Our target is MinC, the septum site-determining protein of Enterobacterales, which helps keep the cell from dividing near its poles. The site is a face of beta strands with neighboring loops, mixing hydrophobic and charged side chains, and our binder is an antibody Fv.

Here is the target: MRNLKPKLKKMGLPILTEGKEKAPRPAPAPQAPAQNTTPVTKTRLIDTPVRSGQRIYAPQCDLIVTSHVSAGAELIADGNIHVYGMMRGRALAGASGDRETQIFCTNLMAELVSIAGEYWLSDQIPAEFYGKAARLQLVENALTVQPLN

And here is the starting design: VH: EVQLQESGPSLVKPSQTLSLTCSVTGDSDSREQWSWIRKFPGNKLEYMGYISRSGSTAYHPSLKSRISITRDTSKNQHYLQLSSVTTEDTATYYCANDFQGYWGEGTLVTVSA VL: DIVLTQSPATLSVTPGDSVSLSCRASQSVFSLLHWYQQKSHESPRLLIKYAWYPESGIPSRFSGSGSGTDFTLSINSVETEDFGMYFCQQVLRSPYTFGGGTKLEIK

Modelled complex:
Amino acid sequence: MRNLKPKLKKMGLPILTEGKEKAPRPAPAPQAPAQNTTPVTKTRLIDTPVRSGQRIYAPQCDLIVTSHVSAGAELIADGNIHVYGMMRGRALAGASGDRETQIFCTNLMAELVSIAGEYWLSDQIPAEFYGKAARLQLVENALTVQPLN
Amino acid sequence: EVQLQESGPSLVKPSQTLSLTCSVTGDSDSREQWSWIRKFPGNKLEYMGYISRSGSTAYHPSLKSRISITRDTSKNQHYLQLSSVTTEDTATYYCANDFQGYWGEGTLVTVSA
Amino acid sequence: DIVLTQSPATLSVTPGDSVSLSCRASQSVFSLLHWYQQKSHESPRLLIKYAWYPESGIPSRFSGSGSGTDFTLSINSVETEDFGMYFCQQVLRSPYTFGGGTKLEIK
């Protein structure tokens, strides 16, 4: 069981909103007013390599990495994950249970990919997509992969 | 903010079916997965199972023959049924949100003749 | 099922002490491990997500470390409100099993 307390987005739209943050940090979730505060997706940007042993968690936002992600590195986001570099590590999108999130990468070599708890280990990734640009999403409760374009 | 509240009988006789309701208020985002967990005397927690947004269920193997988790999305409720209970099913029962970590207050159910 | 073994079962300390609680998984769960606190007559309270990430509102004296199979919850300078049960939970795959708990009690 996972326990989340009282958390960030509103995504009726396929539009990705990009924010600029220079370092990973635990995001304290601001307590929004009682209004309909389904979080609008913030975007957390990491423009330096994410190395083995490093772990990033982006609560209530999308995570964009514009560099390489080494084997042994972990990316966890409540929103979407984008990796514009070698994705050799682990990527877990929709970590808060958002089954409509996706993973986008330019070079898919991941140890693990997950969307809202549905995951593949590296040997479950279709071989034709190894090292390729790819988009992952859930279709009918199953993880799928397709060309990025 | 999501709030979860368990309701149902506090006393059940052996061999009967234990039936509990979890009412969810606040952000009832359909992206979420709902679960039941129980705490036995002696402070041991057992994950019983979940129901996903799509209605798919998964249950702890030791409970699979006796457990049913269902829901009514129009009422924002999900339900636990545990059949053929024995005194060893006496526990505090919690409903919870798997991914966001919200827990109800828990309800003690005693199974006693 | 992934088995989580917590040790020690009971840890007796004086307020102000610093302590470490251990959780070991029967197989790798990567960083997919949460820590909970449960005080008497309360629901579990999530302290640390994903082995290292503190939940909002958790005092900074709580921290988590580890990955793979070995995990530690650390409490620097225990305060009187910290006494109670502590549980780890793996969130890699269902059933999302819990450890047997560590009771933190006053010496």
């Amino acid at each position: 069981m996972r326990n989340l307390k009282p958390k960030l987005k509103k995504m009726g739209l396929p539009i990705l909103t990009e924010g600029k943050e220079k370092a990973p940090r635990p995001a304290p979730a601001p307590q929004a007013p009682a209004q309909n505060t389904t979080p609008v997706t913030k975007t957390r940007l990491i423009d330096t390599p994410v190395r083995s042993g490093q772990r990033i968690y982006a609560p209530q936002c999308d995570l964009i990495v514009t560099s390489h992600v080494s084997a042994g590195a972990e990316l966890i986001a409540d929103g979407n994950i984008h990796v514009y570099g070698m994705m050799r590590g682990r990527a877990l999108a929709g970590a808060s249970g958002d089954r409509e999130t996706q993973i986008f990468c330019t070079n898919l070599m991941a140890e693990l990919v997950s969307i809202a708890g549905e995951y593949w280990l590296s040997d479950q990734i279709p071989a034709e997509f190894y090292g390729k640009a790819a988009r992952l999403q859930l279709v009918e409760n199953a993880l799928t992969v397709q060309p990025l374009n | 903010e999501v709030q979860l509240q368990e309701s149902g009988p506090s006393l059940v006789k052996p061999s009967q079916t234990l039936s509990l309701t979890c009412s969810v208020t606040g952000d009832s985002d359909s992206r979420e997965q709902w679960s039941w967990i129980r705490k036995f005397p002696g402070n041991k927690l057992e994950y019983m199972g979940y129901i996903s947004r799509s209605g798919s269920t998964a249950y702890h193997p030791s409970l699979k023959s006796r457990i049913s988790i269902t829901r009514d999305t129009s009422k924002n409720q999900h339900y636990l049924q545990l059949s053929s209970v024995t005194t060893e099913d006496t526990a505090t029962y919690y409903c919870a949100n798997d991914f966001q970590g919200y827990w109800g207050e828990g309800t003690l159910v005693t199974v006693s003749a | 099922d992934i088995v989580l073994t917590q040790s020690p079962a009971t840890l007796s300390v004086t307020p102000g002490d610093s302590v470490s609680l251990s959780c070991r998984a029967s197989q790798s769960v990567f960083s997919l491990l949460h820590w909970y606190q449960q005080k008497s007559h309360e629901s579990p309270r999530l302290l640390i997500k994903y082995a290292w990430y503190p939940e909002s509102g958790i005092p900074s004296r709580f921290s988590g470390s580890g990955s793979g199979t070995d995990f530690t919850l650390s409490i620097n300078s225990v305060e009187t409100e910290d006494f109670g049960m502590y549980f780890c939970q793996q969130v890699l795959r269902s059933p999302y099993t819990f450890g047997g708990g560590t009771k933190l009690e006053i010496k």

The structures and outcomes you will meet are all computed predictions, with no experiment behind them. Numbering runs sequentially along each chain. Binder residues carry VH or VL, and the others belong to MinC. Each trial changes the best design so far, which we call the template.

We begin with VL W52F and VL R93K. VL Trp52 lies across MinC's Arg55, Ile56 and Tyr57, while VL Arg93 rests against Tyr119. Predicted affinity falls, so the template stays. The Fv takes a different pose, with the phenylalanine reaching only Arg55 and the lysine just grazing Tyr119. The smaller ring may cover too little of the strand, though this pair alone cannot tell us which change matters.

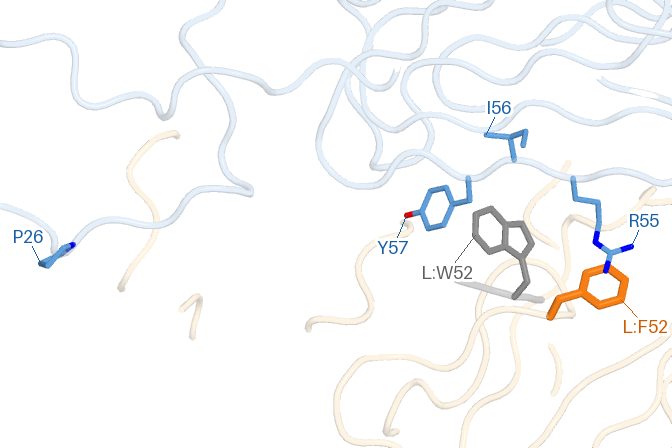
VL W52F near MinC Arg55, Ile56 and Tyr57, with the old side chain gray, the new one orange and target residues blue. The close-ups each come from a single predicted structure, whose polar contacts are dashed; a bond that most other predictions lack is treated as absent in the text.

Next come VH Q33E and VL P54L, at positions with no steady contact with MinC. This design is predicted to bind worse, and we leave it. The pose shifts and the glutamate forms a salt bridge with Arg99, while the leucine makes no lasting contact. These contacts don't explain the loss, but notice that a new salt bridge guarantees nothing.

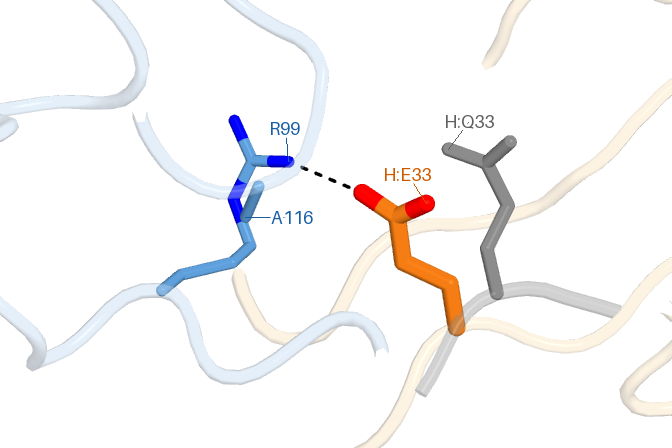
VH Q33E with MinC Arg99 and Ala116.

Now take VL S31Y with VL V91Q. VL Ser31 hydrogen-bonds to Arg55 and Glu74, reaching the latter through its backbone too, whereas VL Val91 has no regular partner on MinC. Predicted affinity falls sharply, and both changes are dropped. No reliable pose emerges for us to inspect. Perhaps tyrosine is too bulky here, or glutamine disturbs its own loop.

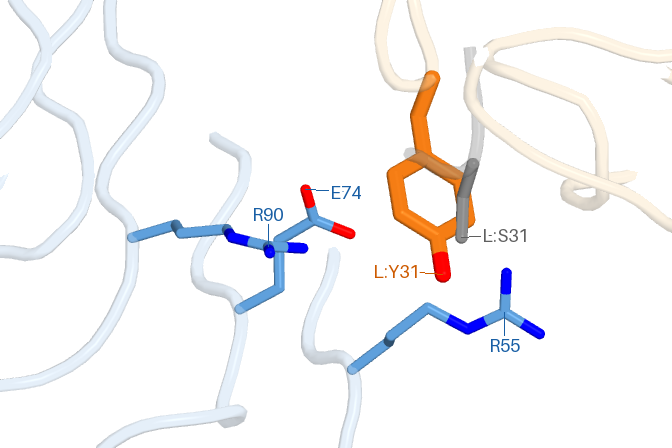
VL S31Y with MinC Arg55, Glu74 and Arg90.

VL S94R changes a serine in CDR-L3 that makes no lasting contact with the target. Predicted affinity rises, and this becomes the template. In a shifted pose, the arginine forms a salt bridge with Glu118. Its length and positive charge plausibly let it reach a partner that serine cannot, despite coming close to the like charge of MinC's Arg99.

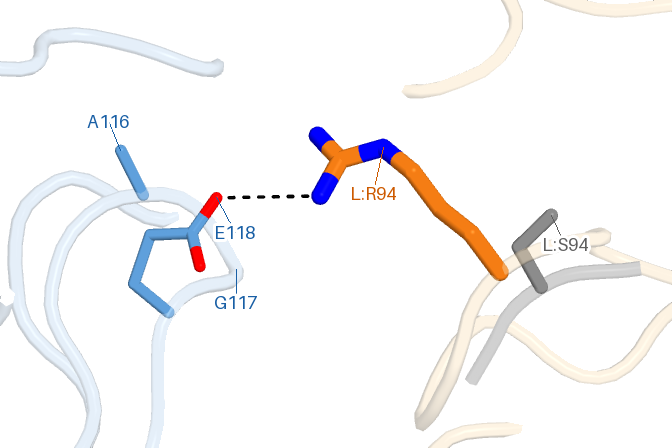
VL S94R beside MinC Ala116, Gly117 and Glu118.

The next trial pairs VH E32G with VL Y53F. VH Glu32 has no steady hold on MinC, and VL Tyr53 leans against Tyr57. The pair is predicted to bind far worse and is set aside. The phenylalanine touches Arg55 and Tyr57, but the pose moves, VL Trp52 loses Tyr57, and the backbone of VL Gly66 loses its hydrogen bond to Arg55. Glycine may loosen CDR-H1, or the missing hydroxyl may reseat CDR-L2; we cannot separate the two.

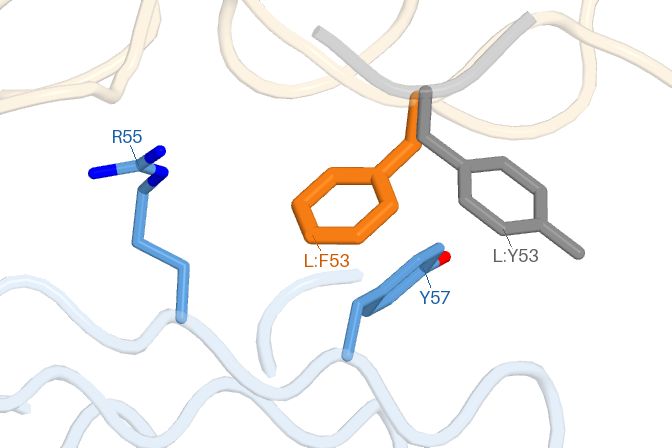
VL Y53F with MinC Arg55 and Tyr57, the old binder laid onto the new pose.

Consider VL Y50F. This tyrosine sits against Tyr57 and Ile76 and hydrogen-bonds to the backbone of Ala95. Predicted affinity is about the same, so we keep the template. Phenylalanine gives up the hydrogen bond but holds both ring contacts as the pose shifts, suggesting that the ring does most of the work.

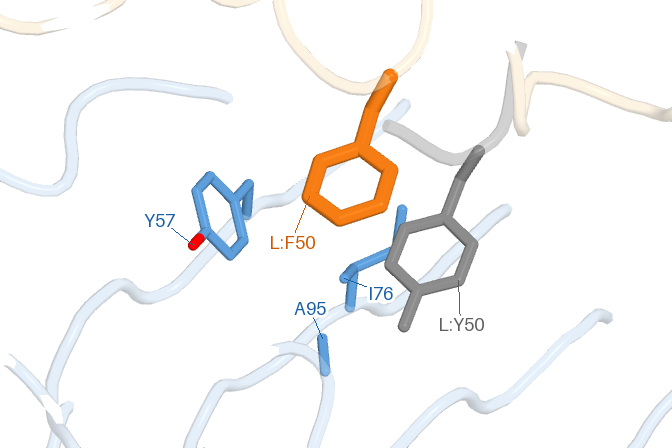
VL Y50F among MinC Tyr57, Ile76 and Ala95.

Now VL R93K comes by itself, replacing the arginine that rests against Tyr119. The design is predicted to bind better, and we carry the lysine forward. It only brushes Tyr119, but in the shifted pose VL Tyr53 gains Pro59, while VL Arg94 loses its salt bridge to Glu118. The benefit may lie in how the whole Fv settles. This also points to VL W52F as the likelier problem in our first trial, although the template has changed since then.

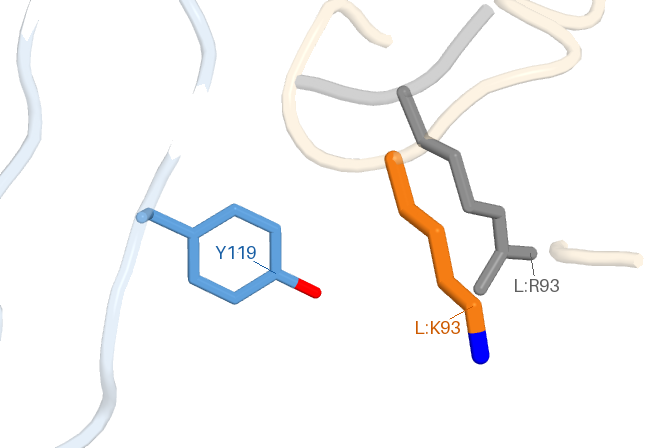
VL R93K beside MinC Tyr119.

We turn to VL L32Y with VL Y53R. VL Leu32 touches MinC's Leu92, and VL Tyr53 lies against Tyr57 and Pro59. There is a large fall in predicted affinity, and neither change is kept. Locally, things look attractive: the new tyrosine hydrogen-bonds to Glu74 and touches Leu92 and Leu112, while the arginine keeps both old neighbors and bonds to the backbone of Tyr57. Elsewhere, though, VH Phe99 loses Ala116, VL Ser31 loses Arg55, and VL Trp52 loses Ile56. Accommodating the new side chains may pull the wider interface out of place.

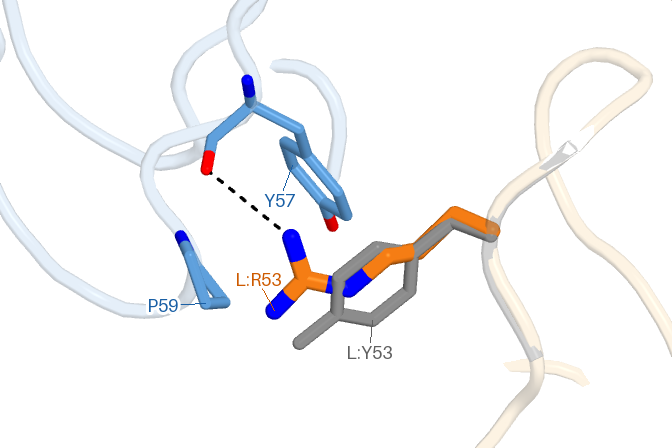
VL Y53R with MinC Tyr57 and Pro59, the old binder laid onto the new pose.

Then we have VH D98N with VL L32A. VH Asp98 has no steady target contact, and VL Leu32, again, meets MinC's Leu92. Here predicted affinity rises, and both changes enter the template. The asparagine finds no lasting partner, and the alanine scarcely reaches Leu92. The gains lie elsewhere: VH Arg31 meets Glu100, and VH Gln33 and VH Tyr50 hydrogen-bond to Arg99. Less bulk, one less negative charge, or both may let VH settle against this MinC loop.

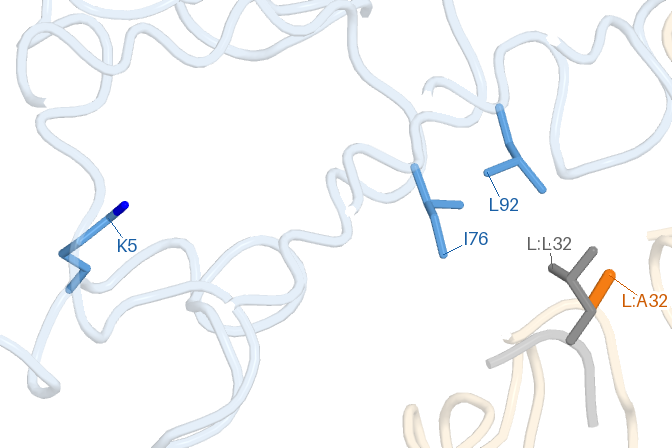
VL L32A with MinC Lys5, Ile76 and Leu92.

VL S31V returns us to the serine that bonds to Arg55 and Glu74. Predicted affinity hardly moves, and the serine stays. Valine rests against Glu74 without those hydrogen bonds, and VH Gln33 loses its bond to Arg99. So the serine's bonds appear dispensable, at least when a compact side chain takes its place.

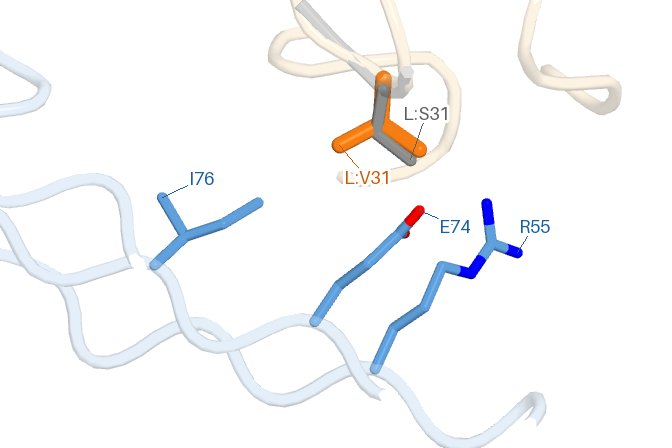
VL S31V near MinC Arg55, Glu74 and Ile76.

In CDR-H3, VH Q100F replaces a glutamine that touches Ser96. This design is predicted to bind about as well as the template, which we retain. The phenylalanine finds no steady contact. VH Phe99 gains a backbone-to-backbone hydrogen bond with Ser96, while VL Arg94 stops resting against Glu118, so gains and losses may cancel.

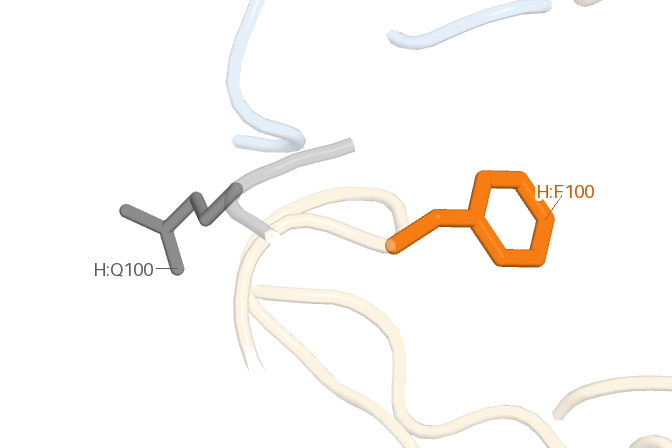
VH Q100F, the old binder laid onto the new pose, with no MinC residue close enough to draw.

In CDR-H2, VH T57I changes a threonine whose backbone hydrogen-bonds to Asn141. Predicted affinity stays roughly level, and the template stands. Isoleucine makes the same bond, presumably because a main-chain contact depends little on the side chain.

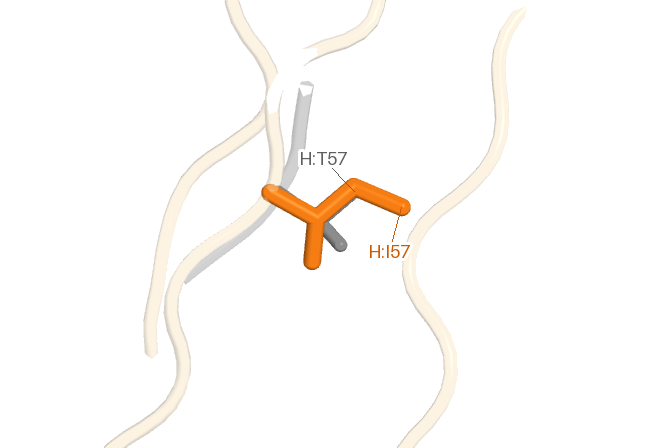
VH T57I, the old binder laid onto the new pose, with no MinC residue near enough to show.

What about VH F99L? This phenylalanine spans Ser96, Gly97, Ala116 and Gly117. The leucine version is predicted to bind worse, so the ring stays. Leucine reaches only Ser96. Meanwhile VH Arg31 loses Glu100, VH Gln33 and VH Tyr50 lose their bonds to Arg99 and Glu118 respectively, and VL Arg94 nears the positive Arg99. Small target residues leave their backbone exposed, and a flat ring probably covers it better than a branched chain.

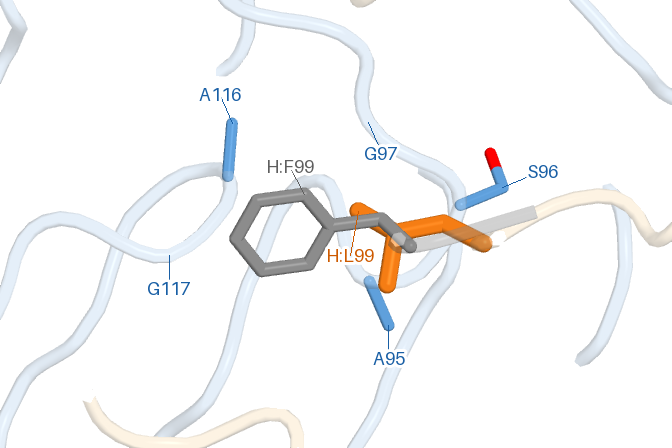
VH F99L among MinC Ala95, Ser96, Gly97, Ala116 and Gly117.

Over in CDR-L3, VL L92Y replaces a leucine lying against Leu112 and Tyr119. Predicted affinity falls, and we keep the leucine. Tyrosine holds Tyr119 but loses Leu112. Although VL Tyr50 picks up MinC's Leu92, VL Phe30 loses Arg90, and VL Ser31 loses its bond to Arg55 and its backbone bond to Glu74. The larger ring seems to fit poorly and displace CDR-L1.

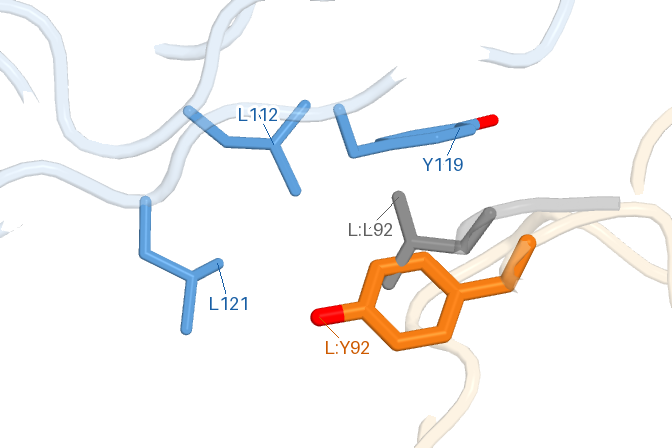
VL L92Y with MinC Leu112, Tyr119 and Leu121.

Our best design therefore carries VH D98N, VL L32A, VL R93K and VL S94R. It is predicted to bind far better than the start, with a confidently modelled interface in which VL Lys93 rests against Tyr119 and VL Arg94 again forms its salt bridge with Glu118.

Here is its sequence: VH: EVQLQESGPSLVKPSQTLSLTCSVTGDSDSREQWSWIRKFPGNKLEYMGYISRSGSTAYHPSLKSRISITRDTSKNQHYLQLSSVTTEDTATYYCANNFQGYWGEGTLVTVSA VL: DIVLTQSPATLSVTPGDSVSLSCRASQSVFSALHWYQQKSHESPRLLIKYAWYPESGIPSRFSGSGSGTDFTLSINSVETEDFGMYFCQQVLKRPYTFGGGTKLEIK

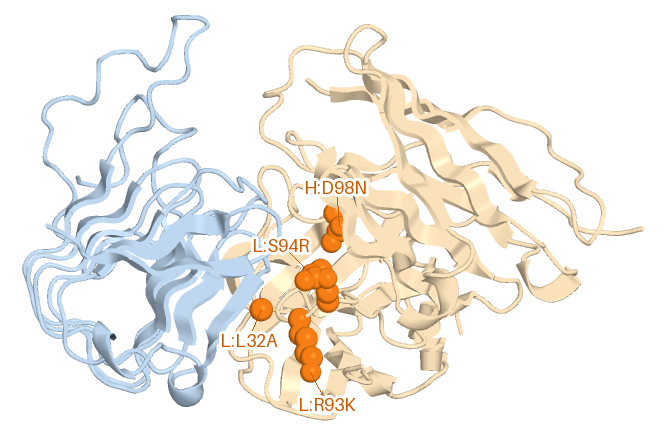
The whole final complex, with MinC pale blue, the binder pale orange and side chains that differ from the start as orange spheres.

So what does MinC want from a binder? The predictions favor aromatic cover around Tyr57, with tryptophan at VL 52, tyrosine at VL 53, and tyrosine or phenylalanine at VL 50, though the case for the first two rests on paired changes. They favor a flat ring at VH 99 over Gly97 and Gly117, and leucine at VL 92 against Leu112 and Tyr119. Around these, they prefer lysine at VL 93, arginine at VL 94 within reach of Glu118, and polar VH partners for the charged stretch from Asp98 to Glu100. Alanine at VL 32 and asparagine at VH 98 are favored together, while VH 57 and VH 100 show some freedom.

The predictions argue against giving up the ring at VH 99 or adding one at VL 92 and, less certainly, against bulky side chains at VL 31 and VL 32. Above all, they discourage gaining a local contact at the expense of the fit across both chains.